Replacements in a minibinder against a tRNA methyltransferase

The target is tRNA (adenine(22)-N(1))-methyltransferase from Megamonas.

Target sequence: MLGSRLKTVADFVPPKSIIADIGTDHGYLPIELIKSGKCPKAIAGDVNEGPYLAAKRSVRDAGLLSKIDIRLGSGLSILQKNEVDIAIFCGMGGNLIRQLLIDEPDIVNSLKGLILQPQQGYSALRHYLYEINWHIADEAIAKEDGRIYQIIYAVPGKADMPSEIEFEIGPILNSKRPPLFAEMVNEFITKANRSLKGMNKSEKARASQHYVDLQNYVQKLEALL

Starting minibinder: MKRKPKRVFKEGDRYFAEYPDGRIYEVAPVIGYEDDNDEIVVDEEFDADEDAEPNEELERRRR

In silico complex, binder last:
């Protein structure tokens, strides 16, 4: 049974999609997608042998080796062009996800969508999507074990550029204002204010452009509430 | 349970924390800064073990 984080990811998967679960967590997501009838087949992969073998065991125990192909390799390099509709990246840093997309542009260009759950590095990841003429079609917030997670659904095609703050907190999250939105923004503000408090103890830090930028960042976040 | 990093460093505009076990985690710019001793300081409440993933690519490069 999926926790709320991966269940929210699963909810974004279009019916009858073939998916790749990059950096799989024991194959739990593709197992659920196949069992629920949402996907006819899936690929799951990891660059590390341990997680690869763990996923293979989970899929075997579920009786789904004929429908879920487990692969060892880095990022999208485990795929061929047009082999899947949707690539899914969960539980990774946003800059790692960005790099894995950079590494395989031809594979990315063959996809119909990306479902992303970065652990951090939100702005760099979102900005990159718009740089490569993709855009964010939908977003959601999940809460699991006291932690808030952003889930991003991106598709090919140009769209209007989000504001700078929206790269951090999500353009669709900003427009939809789901119940957890204010809590998420307040967590960002709390973190930034803690850093500003520390910087105030340092002449170099207080005089820096970074200090000014962080003050402006907090003001922009506060304006969203 | 919060471990202190062995060191904190910068590559370009990105901040990183290296731990005694050799793991390297990225620290968001919002919580990293340079102090009066030219040392990079990270928010006391940051817990890389619970809040982030290791950056294996950077760990390999640093060898």
């Amino acid at each position: 049974m999926l926790g709320s984080r991966l269940k929210t990811v699963a909810d974004f998967v279009p019916p009858k999609s073939i998916i790749a679960d990059i950096g799989t967590d024991h194959g739990y997501l593709p197992i659920e997608l196949i069992k629920s009838g949402k996907c006819p087949k899936a690929i799951a992969g990891d660059v590390n042998e341990g997680p690869y073998l763990a996923a293979k065991r989970s899929v075997r125990d579920a009786g789904l080796l004929s429908k879920i192909d487990i692969r060892l390799g880095s990022g999208l390099s485990i795929l061929q062009k047009n082999e899947v509709d949707i690539a899914i990246f969960c539980g990774m840093g946003g800059n790692l996800i960005r790099q894995l997309l950079i590494d395989e542009p031809d594979i990315v260009n063959s996809l119909k969508g990306l479902i992303l759950q970065p652990q951090q590095g939100y702005s760099a990841l979102r900005h990159y999507l718009y740089e490569i003429n993709w855009h964010i079609a939908d977003e959601a917030i999940a809460k699991e074990d006291g932690r808030i997670y952003q889930i991003i659904y991106a598709v090919p095609g140009k769209a209007d550029m989000p504001s700078e703050i929206e790269f951090e907190i999500g353009p669709i999250l900003n427009s939809k204002r789901p119940p957890l939105f204010a809590e998420m923004v307040n967590e960002f503000i709390t973190k930034a204010n803690r850093s500003l408090k520390g910087m105030n103890k340092s002449e170099k830090a207080r005089a820096s452009q970074h200090y000014v930028d962080l003050q402006n960042y907090v003001q922009k976040l506060e304006a969203l509430l | 349970m919060k471990r202190k990093p062995k060191r904190v460093f910068k590559e370009g505009d990105r901040y990183f924390a290296e731990y005694p076990d050799g793991r390297i985690y990225e620290v968001a710019p919002v919580i990293g800064y340079e102090d009066d001793n030219d040392e990079i300081v990270v928010d006391e409440e940051f817990d890389a073990d619970e809040d982030a993933e290791p950056n294996e690519e950077l760990e390999r490069r640093r060898r």

All structures and outcomes here come from computation rather than measurement, and real binding may differ.

1. Q: What does D35->W, in a strand of the binder, do? A: It is predicted to diminish binding. D35 only grazes the target's S202 and K204, yet with tryptophan the binder cannot be placed reliably. The bulky ring may be hard to accommodate, or the lost charge may matter. The starting design remains the best design so far.

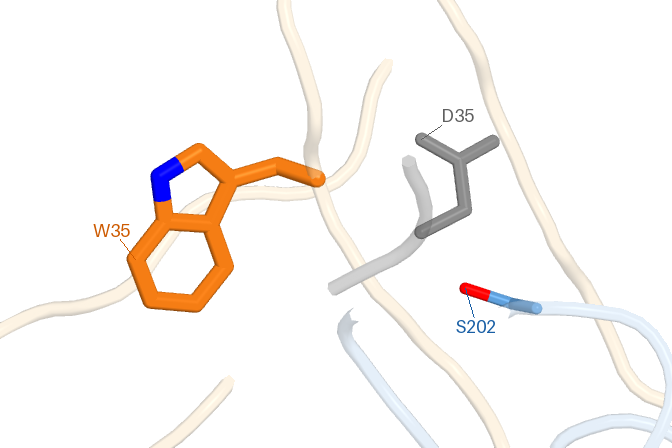
D35->W near target S202, overlaid on the earlier pose, with the old side chain gray, the new one orange and target residues blue, as in all close-ups. In every panel, a dashed line is a polar contact in that particular model; the discussion ignores those that don't recur across predictions.

2. Q: How do the loop replacements V30->P, D43->E and E50->Q fare together? A: They are predicted to diminish binding and are not kept. Binder V30 rests against the target's A192, L214 and Y217, and its backbone hydrogen-bonds to S195. D43 forms a salt bridge with target R194, and E50's backbone bonds to target R147. The variant has no dependable placement. Proline restricts the backbone and lacks an amide hydrogen, which could disturb position 30, but no single replacement can be blamed.

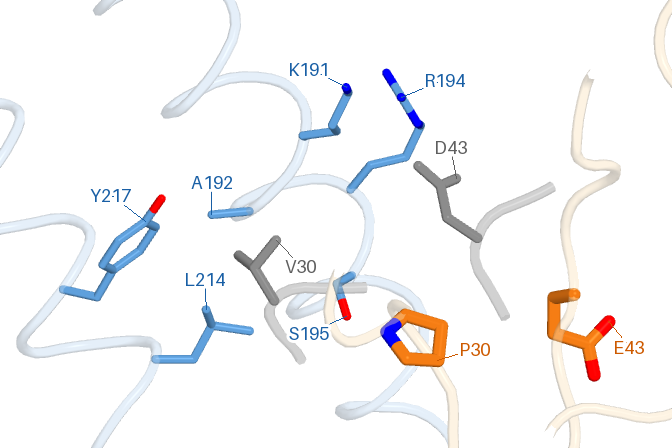
V30->P and D43->E, overlaid on the earlier pose, with target K191, A192, R194, S195, L214 and Y217.

3. Q: What follows from P29->F in a loop, with G32->Y and E34->R in the next strand? A: The set is predicted to diminish binding and is dropped. Binder P29 and G32 both hydrogen-bond through their backbones to the target's H210, while E34 lies loosely beside target K204. The variant's position is uncertain. Aromatic rings may disrupt the close backbone approach, and arginine could repel the lysine.

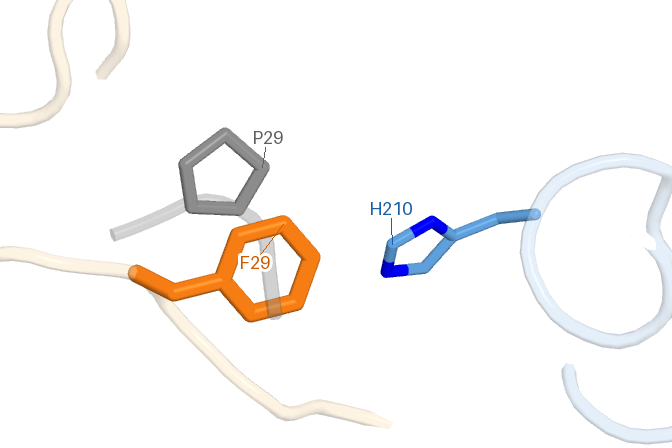
P29->F beside target H210, overlaid on the earlier pose.

4. Q: What is the effect of Y33->Q in that same strand? A: This replacement is predicted to diminish binding, so tyrosine stays. Binder Y33 lies against the target's G198, M199 and A205 and hydrogen-bonds to the G198 backbone. With glutamine, no convincing arrangement emerges. An amide can form hydrogen bonds, but it probably cannot cover this largely nonpolar patch as a broad ring does.

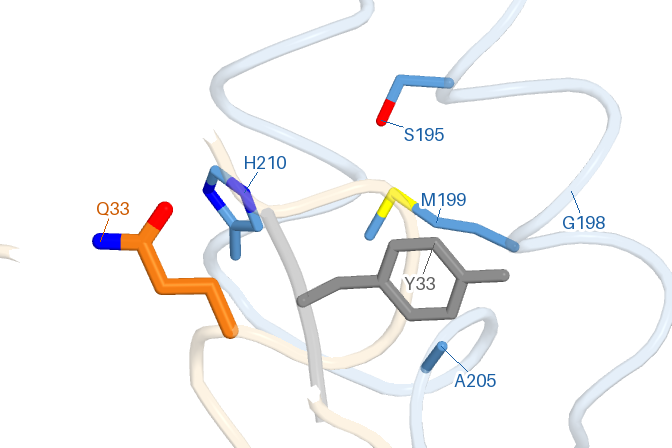
Y33->Q, overlaid on the earlier pose, with target S195, G198, M199, A205 and H210.

5. Q: What does G32->H do on its own? A: It is predicted to diminish binding, and glycine is retained. The backbone of binder G32 bonds to the target's H210, whereas the histidine variant cannot be positioned with confidence. Together with the tyrosine in trial 3, this suggests that a ring is unwelcome here, perhaps because the strand needs glycine's small size or backbone freedom.

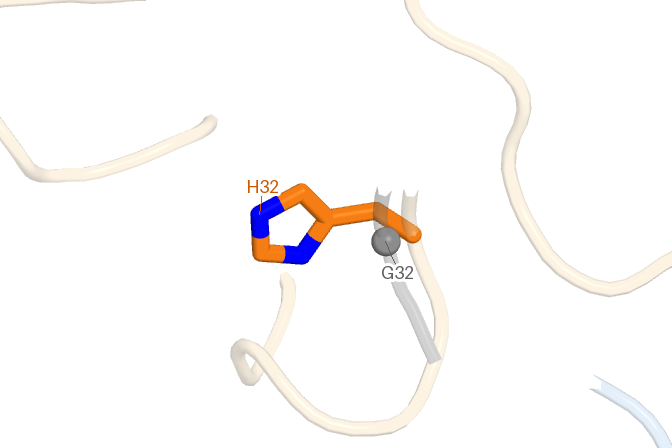
G32->H, with no target residue near enough to draw.

6. Q: What about P29->N and E45->I in loops, with E53->K in a strand? A: Together they are predicted to diminish binding and are set aside. Binder P29 bonds to target H210, and E45 leans on target R194. E53 sits against the target's G91, M92 and Q119, hydrogen-bonding to the M92 backbone. The variant's placement is unresolved. Lysine cannot accept hydrogen bonds as glutamate does, though losing proline's rigidity or the charge near R194 could also contribute.

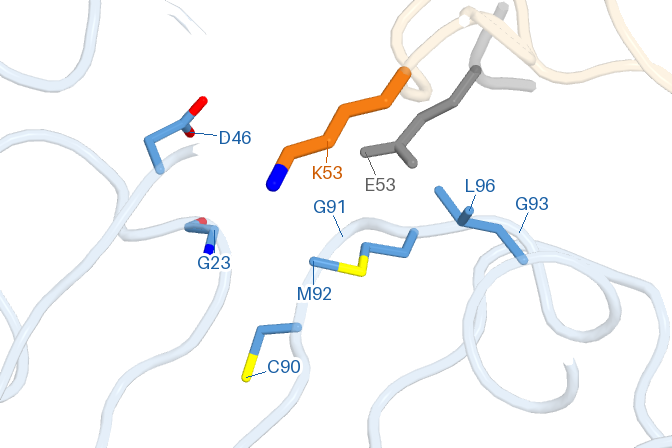
E53->K, overlaid on the earlier pose, with target G23, D46, C90, G91, M92, G93 and L96.

7. Q: How do A28->N and I31->A in a loop, with V42->L in a strand, fare? A: They are predicted to boost binding greatly, and all are carried into the new best design so far. Binder positions 28 and 42 make no lasting target contact before or after. I31 rests on target K191, whereas A31 merely brushes target S195. Elsewhere, binder E44 gains contact with target R194, D49's backbone bonds to target Q120, and E50 trades its backbone bond to target R147 for close packing against it. Binder R14 and E26 let go of target N95. A smaller residue at 31 may let the acidic loop settle differently, but the credit belongs to the set.

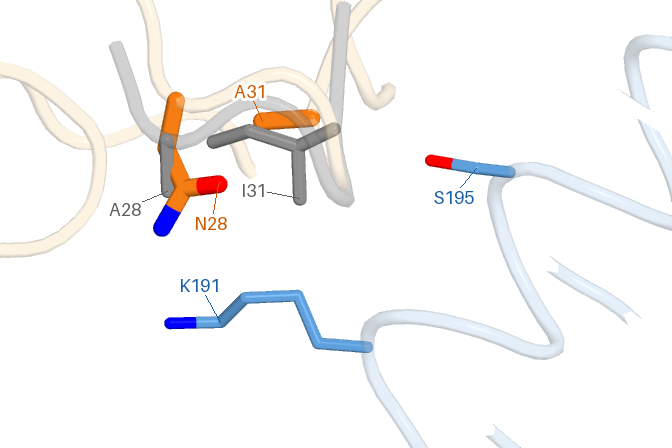
I31->A and A28->N, with target K191 and S195.

8. Q: What does the loop replacement E45->D do? A: It is predicted to diminish binding, so E45 stays. Binder E45 lies against the target's R194, and the shorter aspartate keeps that contact while adding a salt bridge. The contacts do not explain the result, which shows that an extra salt bridge need not improve a design.

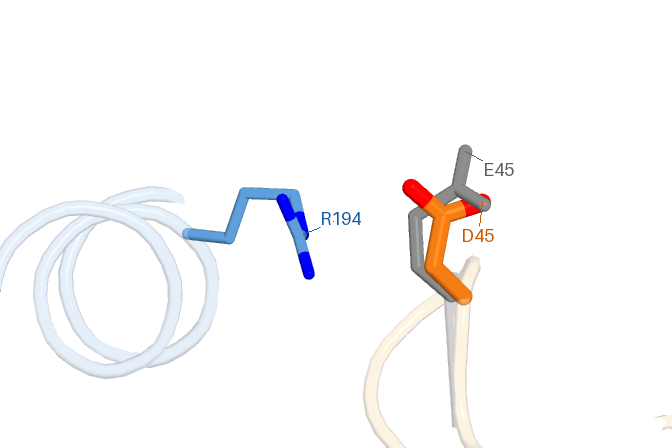
E45->D beside target R194.

9. Q: What is the effect of E34->K in a strand? A: It is predicted to diminish binding sharply and is discarded. In the best design so far, binder E34 forms a salt bridge with the target's K204. K34 loses it and only skims target S202 and A205. Binder Y33 also loses target A205, and the contacts that E44 and D49 gained in trial 7 disappear, although E50's backbone bond to target R147 returns. Putting a positive charge where an acid paired with lysine is the likely cause.

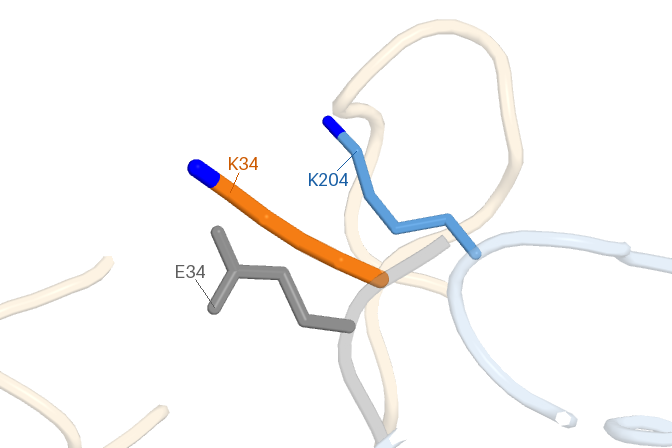
E34->K beside target K204.

10. Q: How does the strand replacement D35->N fare? A: It is predicted to leave binding about the same, and D35 is kept. Both side chains make only glancing contact with the target's S202 and K204. The charge therefore seems dispensable, and tryptophan's bulk becomes the likelier explanation for trial 1, although that trial used a different background.

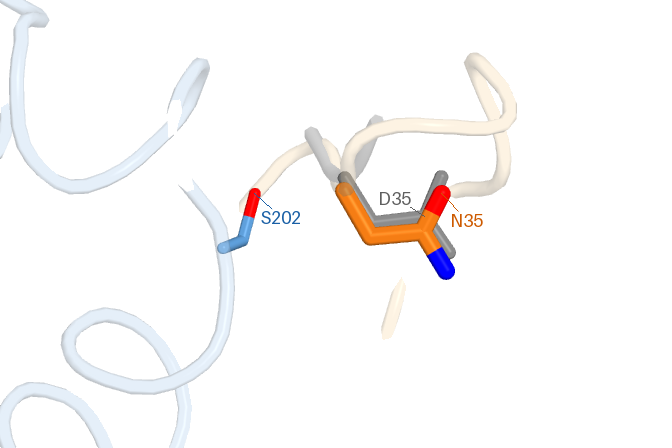
D35->N near target S202.

11. Q: What follows from A52->N in a strand? A: It is predicted to diminish binding greatly, so alanine remains. Binder A52 bonds to the target's Q120 through its backbone. N52 bonds to Q120 through its side chain instead, and the binder shifts. Its D49 loses Q120, E44 loses target R194, and E50 loses a salt bridge with target K191. Binder R14 and E26 return to target N95, and E56 bonds to target N48. The larger side chain may displace a backbone that needs to lie close.

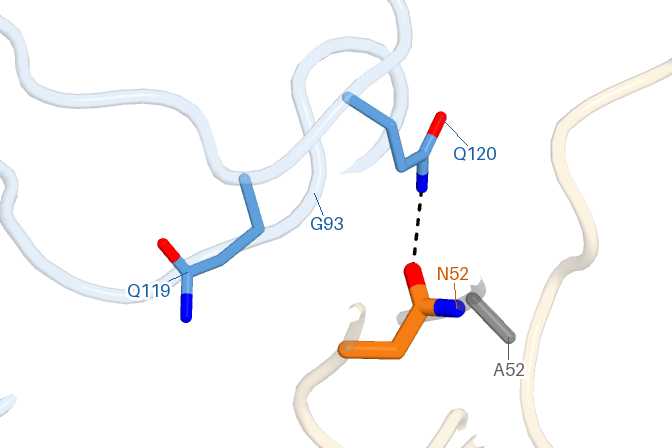
A52->N with target G93, Q119 and Q120, the old binder overlaid on the new pose.

12. Q: What do A31->Y and D51->Q in loops, with E53->H in a strand, do? A: The combination is predicted to diminish binding and is not adopted. Binder Y31 makes more contact than alanine, reaching the target's K191 and A192 and bonding to S195 through its backbone. Q51 gives up D51's salt bridge with K191 and rests on target Q119. E53 hydrogen-bonds to target N95 and the backbones of N95 and L96, whereas H53 moves to target G23, G91 and M92. The binder shifts, loosening the hold of its P29 and V30. The new contacts apparently fail to compensate, but the replacements cannot be judged separately.

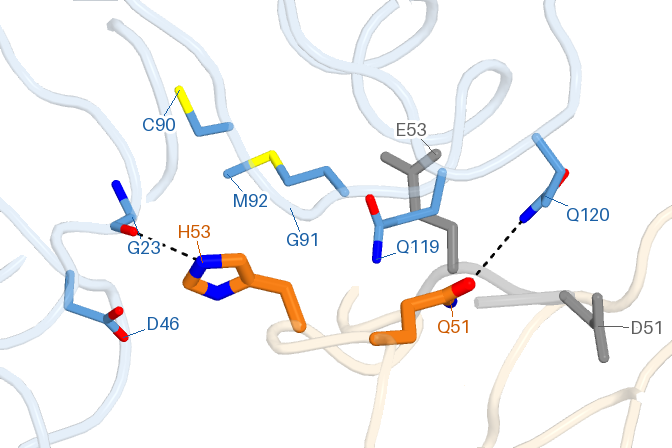
E53->H and D51->Q with target G23, D46, C90, G91, M92, Q119 and Q120, the old binder overlaid on the new pose.

13. Q: How do the loop replacements D36->Q, D43->Y and E50->W fare? A: They are predicted to diminish binding severely, and none is kept. Binder D36 hydrogen-bonds to the target's S202 and to the backbones of E203 and K204. D43 and E50 form salt bridges with target R194 and K191, respectively. The variant finds no trustworthy position. A short carboxylate is well suited to accepting bonds from backbone amides, and removing it along with acids paired to basic residues plausibly weakens several anchors at once.

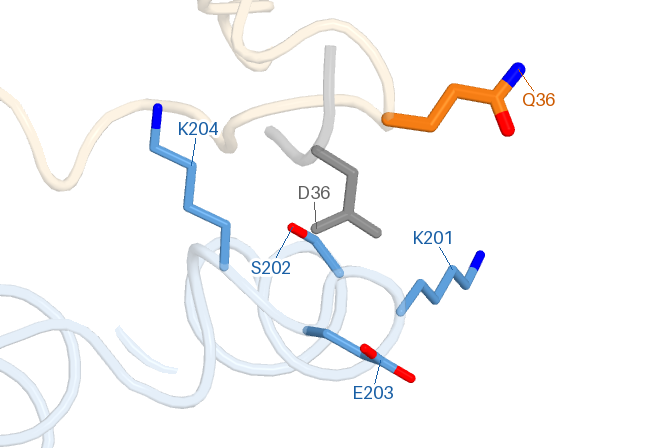
D36->Q, overlaid on the earlier pose, with target K201, S202, E203 and K204.

14. Q: What does D43->E do by itself? A: It is predicted to diminish binding, so aspartate stays. Binder E43 touches the target's R194 and S195 but lacks D43's salt bridge. The binder shifts, its E44 and E45 leave R194, and its P29 loses target H210. Binder K2 also comes near the like-charged target R147. The charge at 43 is unchanged, so the extra length probably spoils the pairing.

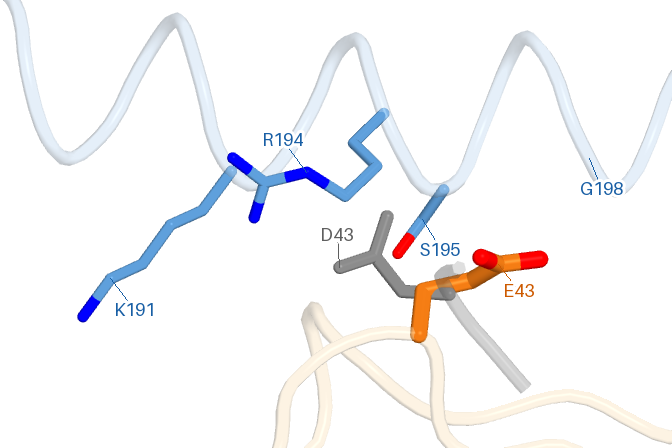
D43->E with target K191, R194, S195 and G198.

15. Q: And what about D43->A? A: This is predicted to diminish binding greatly and is likewise dropped. Binder A43 contacts the target's S195, and the salt bridge with R194 is gone. The binder again moves, losing the links from its P29, D49 and E50 to target H210, Q120 and K191, respectively. With trial 14, this suggests that position 43 needs both a negative charge and a short reach.

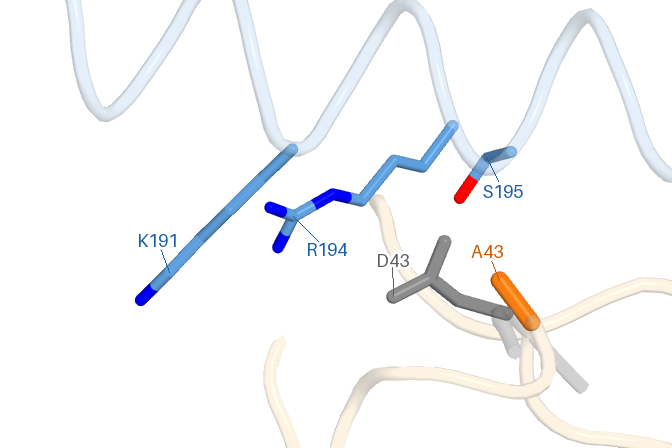
D43->A with target K191, R194 and S195.

16. Q: What follows from V30->Q and E45->Q in loops, with Y33->N in a strand? A: The set is predicted to diminish binding sharply and is not carried forward. Binder V30 nestles among the target's K191, A192, L214 and Y217, Y33 covers target G198, M199 and A205, and E45 meets target R194. The variant cannot be located reliably on the target. Polar amides probably suit the nonpolar patches poorly, consistent with trial 4, but each replacement's share is unknown.

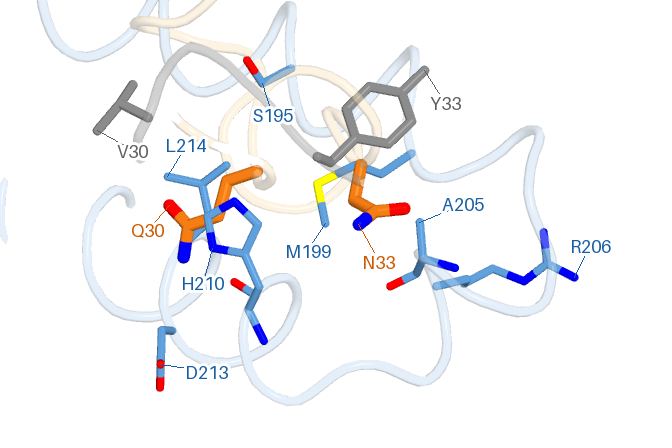
V30->Q and Y33->N, overlaid on the earlier pose, with target S195, M199, A205, R206, H210, D213 and L214.

17. Q: What does L58->A, in the binder's helix, do? A: It is predicted to boost binding and joins the best design so far. Neither leucine nor alanine makes lasting contact with the target, so contacts do not account for the gain. An indirect effect on the binder's own structure is possible.

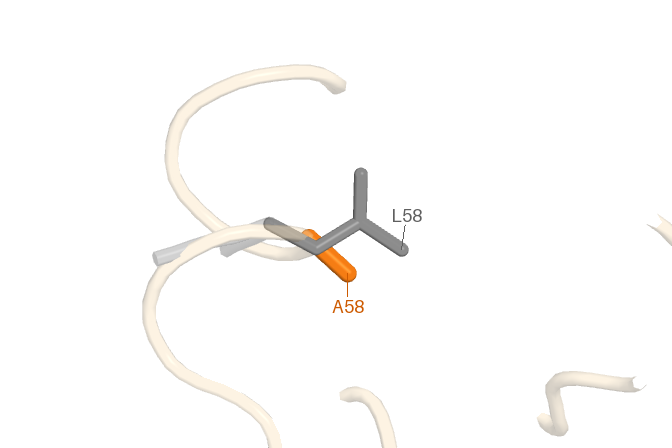
L58->A, with no target residue near enough to draw.

The best design overall carries A28->N, I31->A, V42->L and L58->A. It is predicted to bind far better than the start, with a confidently modelled interface.

Final sequence: MKRKPKRVFKEGDRYFAEYPDGRIYEVNPVAGYEDDNDEIVLDEEFDADEDAEPNEEAERRRR

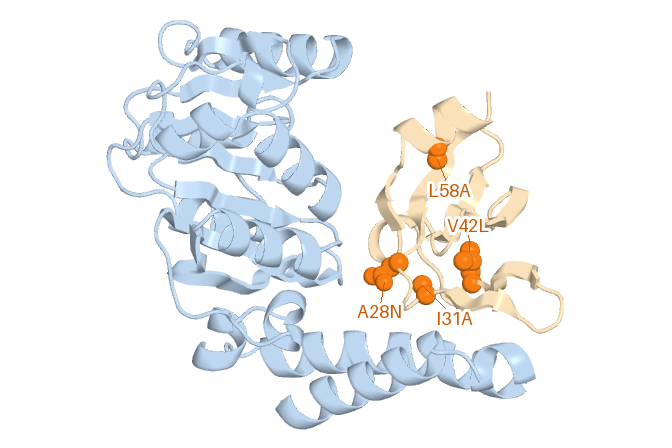
The final complex, with the target pale blue, the binder pale orange and side chains that differ from the start as orange spheres.

The predictions favor a binder that meets this target's basic residues with well-placed acids. Binder D43 pairs with target R194, supported by E44 and E45. Binder E34 and D38 pair with target K204, E50 with target R147 and K191, and D51 with K191. Length matters as well as charge: aspartate is preferred at 43 and glutamate at 45.

They also favor nonpolar cover, with binder V30 against target A192, L214 and Y217, and the Y33 ring over target G198, M199 and A205. Binder D36 supplies a carboxylate to the backbone of target E203 and K204, and E53 does the same for target N95 and L96. Small residues suit binder positions 32 and 52, whose backbones bond to target H210 and Q120. Alanine at 31 fits this picture, though it is never tested alone.

The predictions argue against a positive charge at binder position 34, larger side chains at 32 and 52, tryptophan at 35, an amide in place of the ring at 33, and lengthening or removing the acid at 43. A new local contact is a poor guide if the rest of the interface shifts to allow it.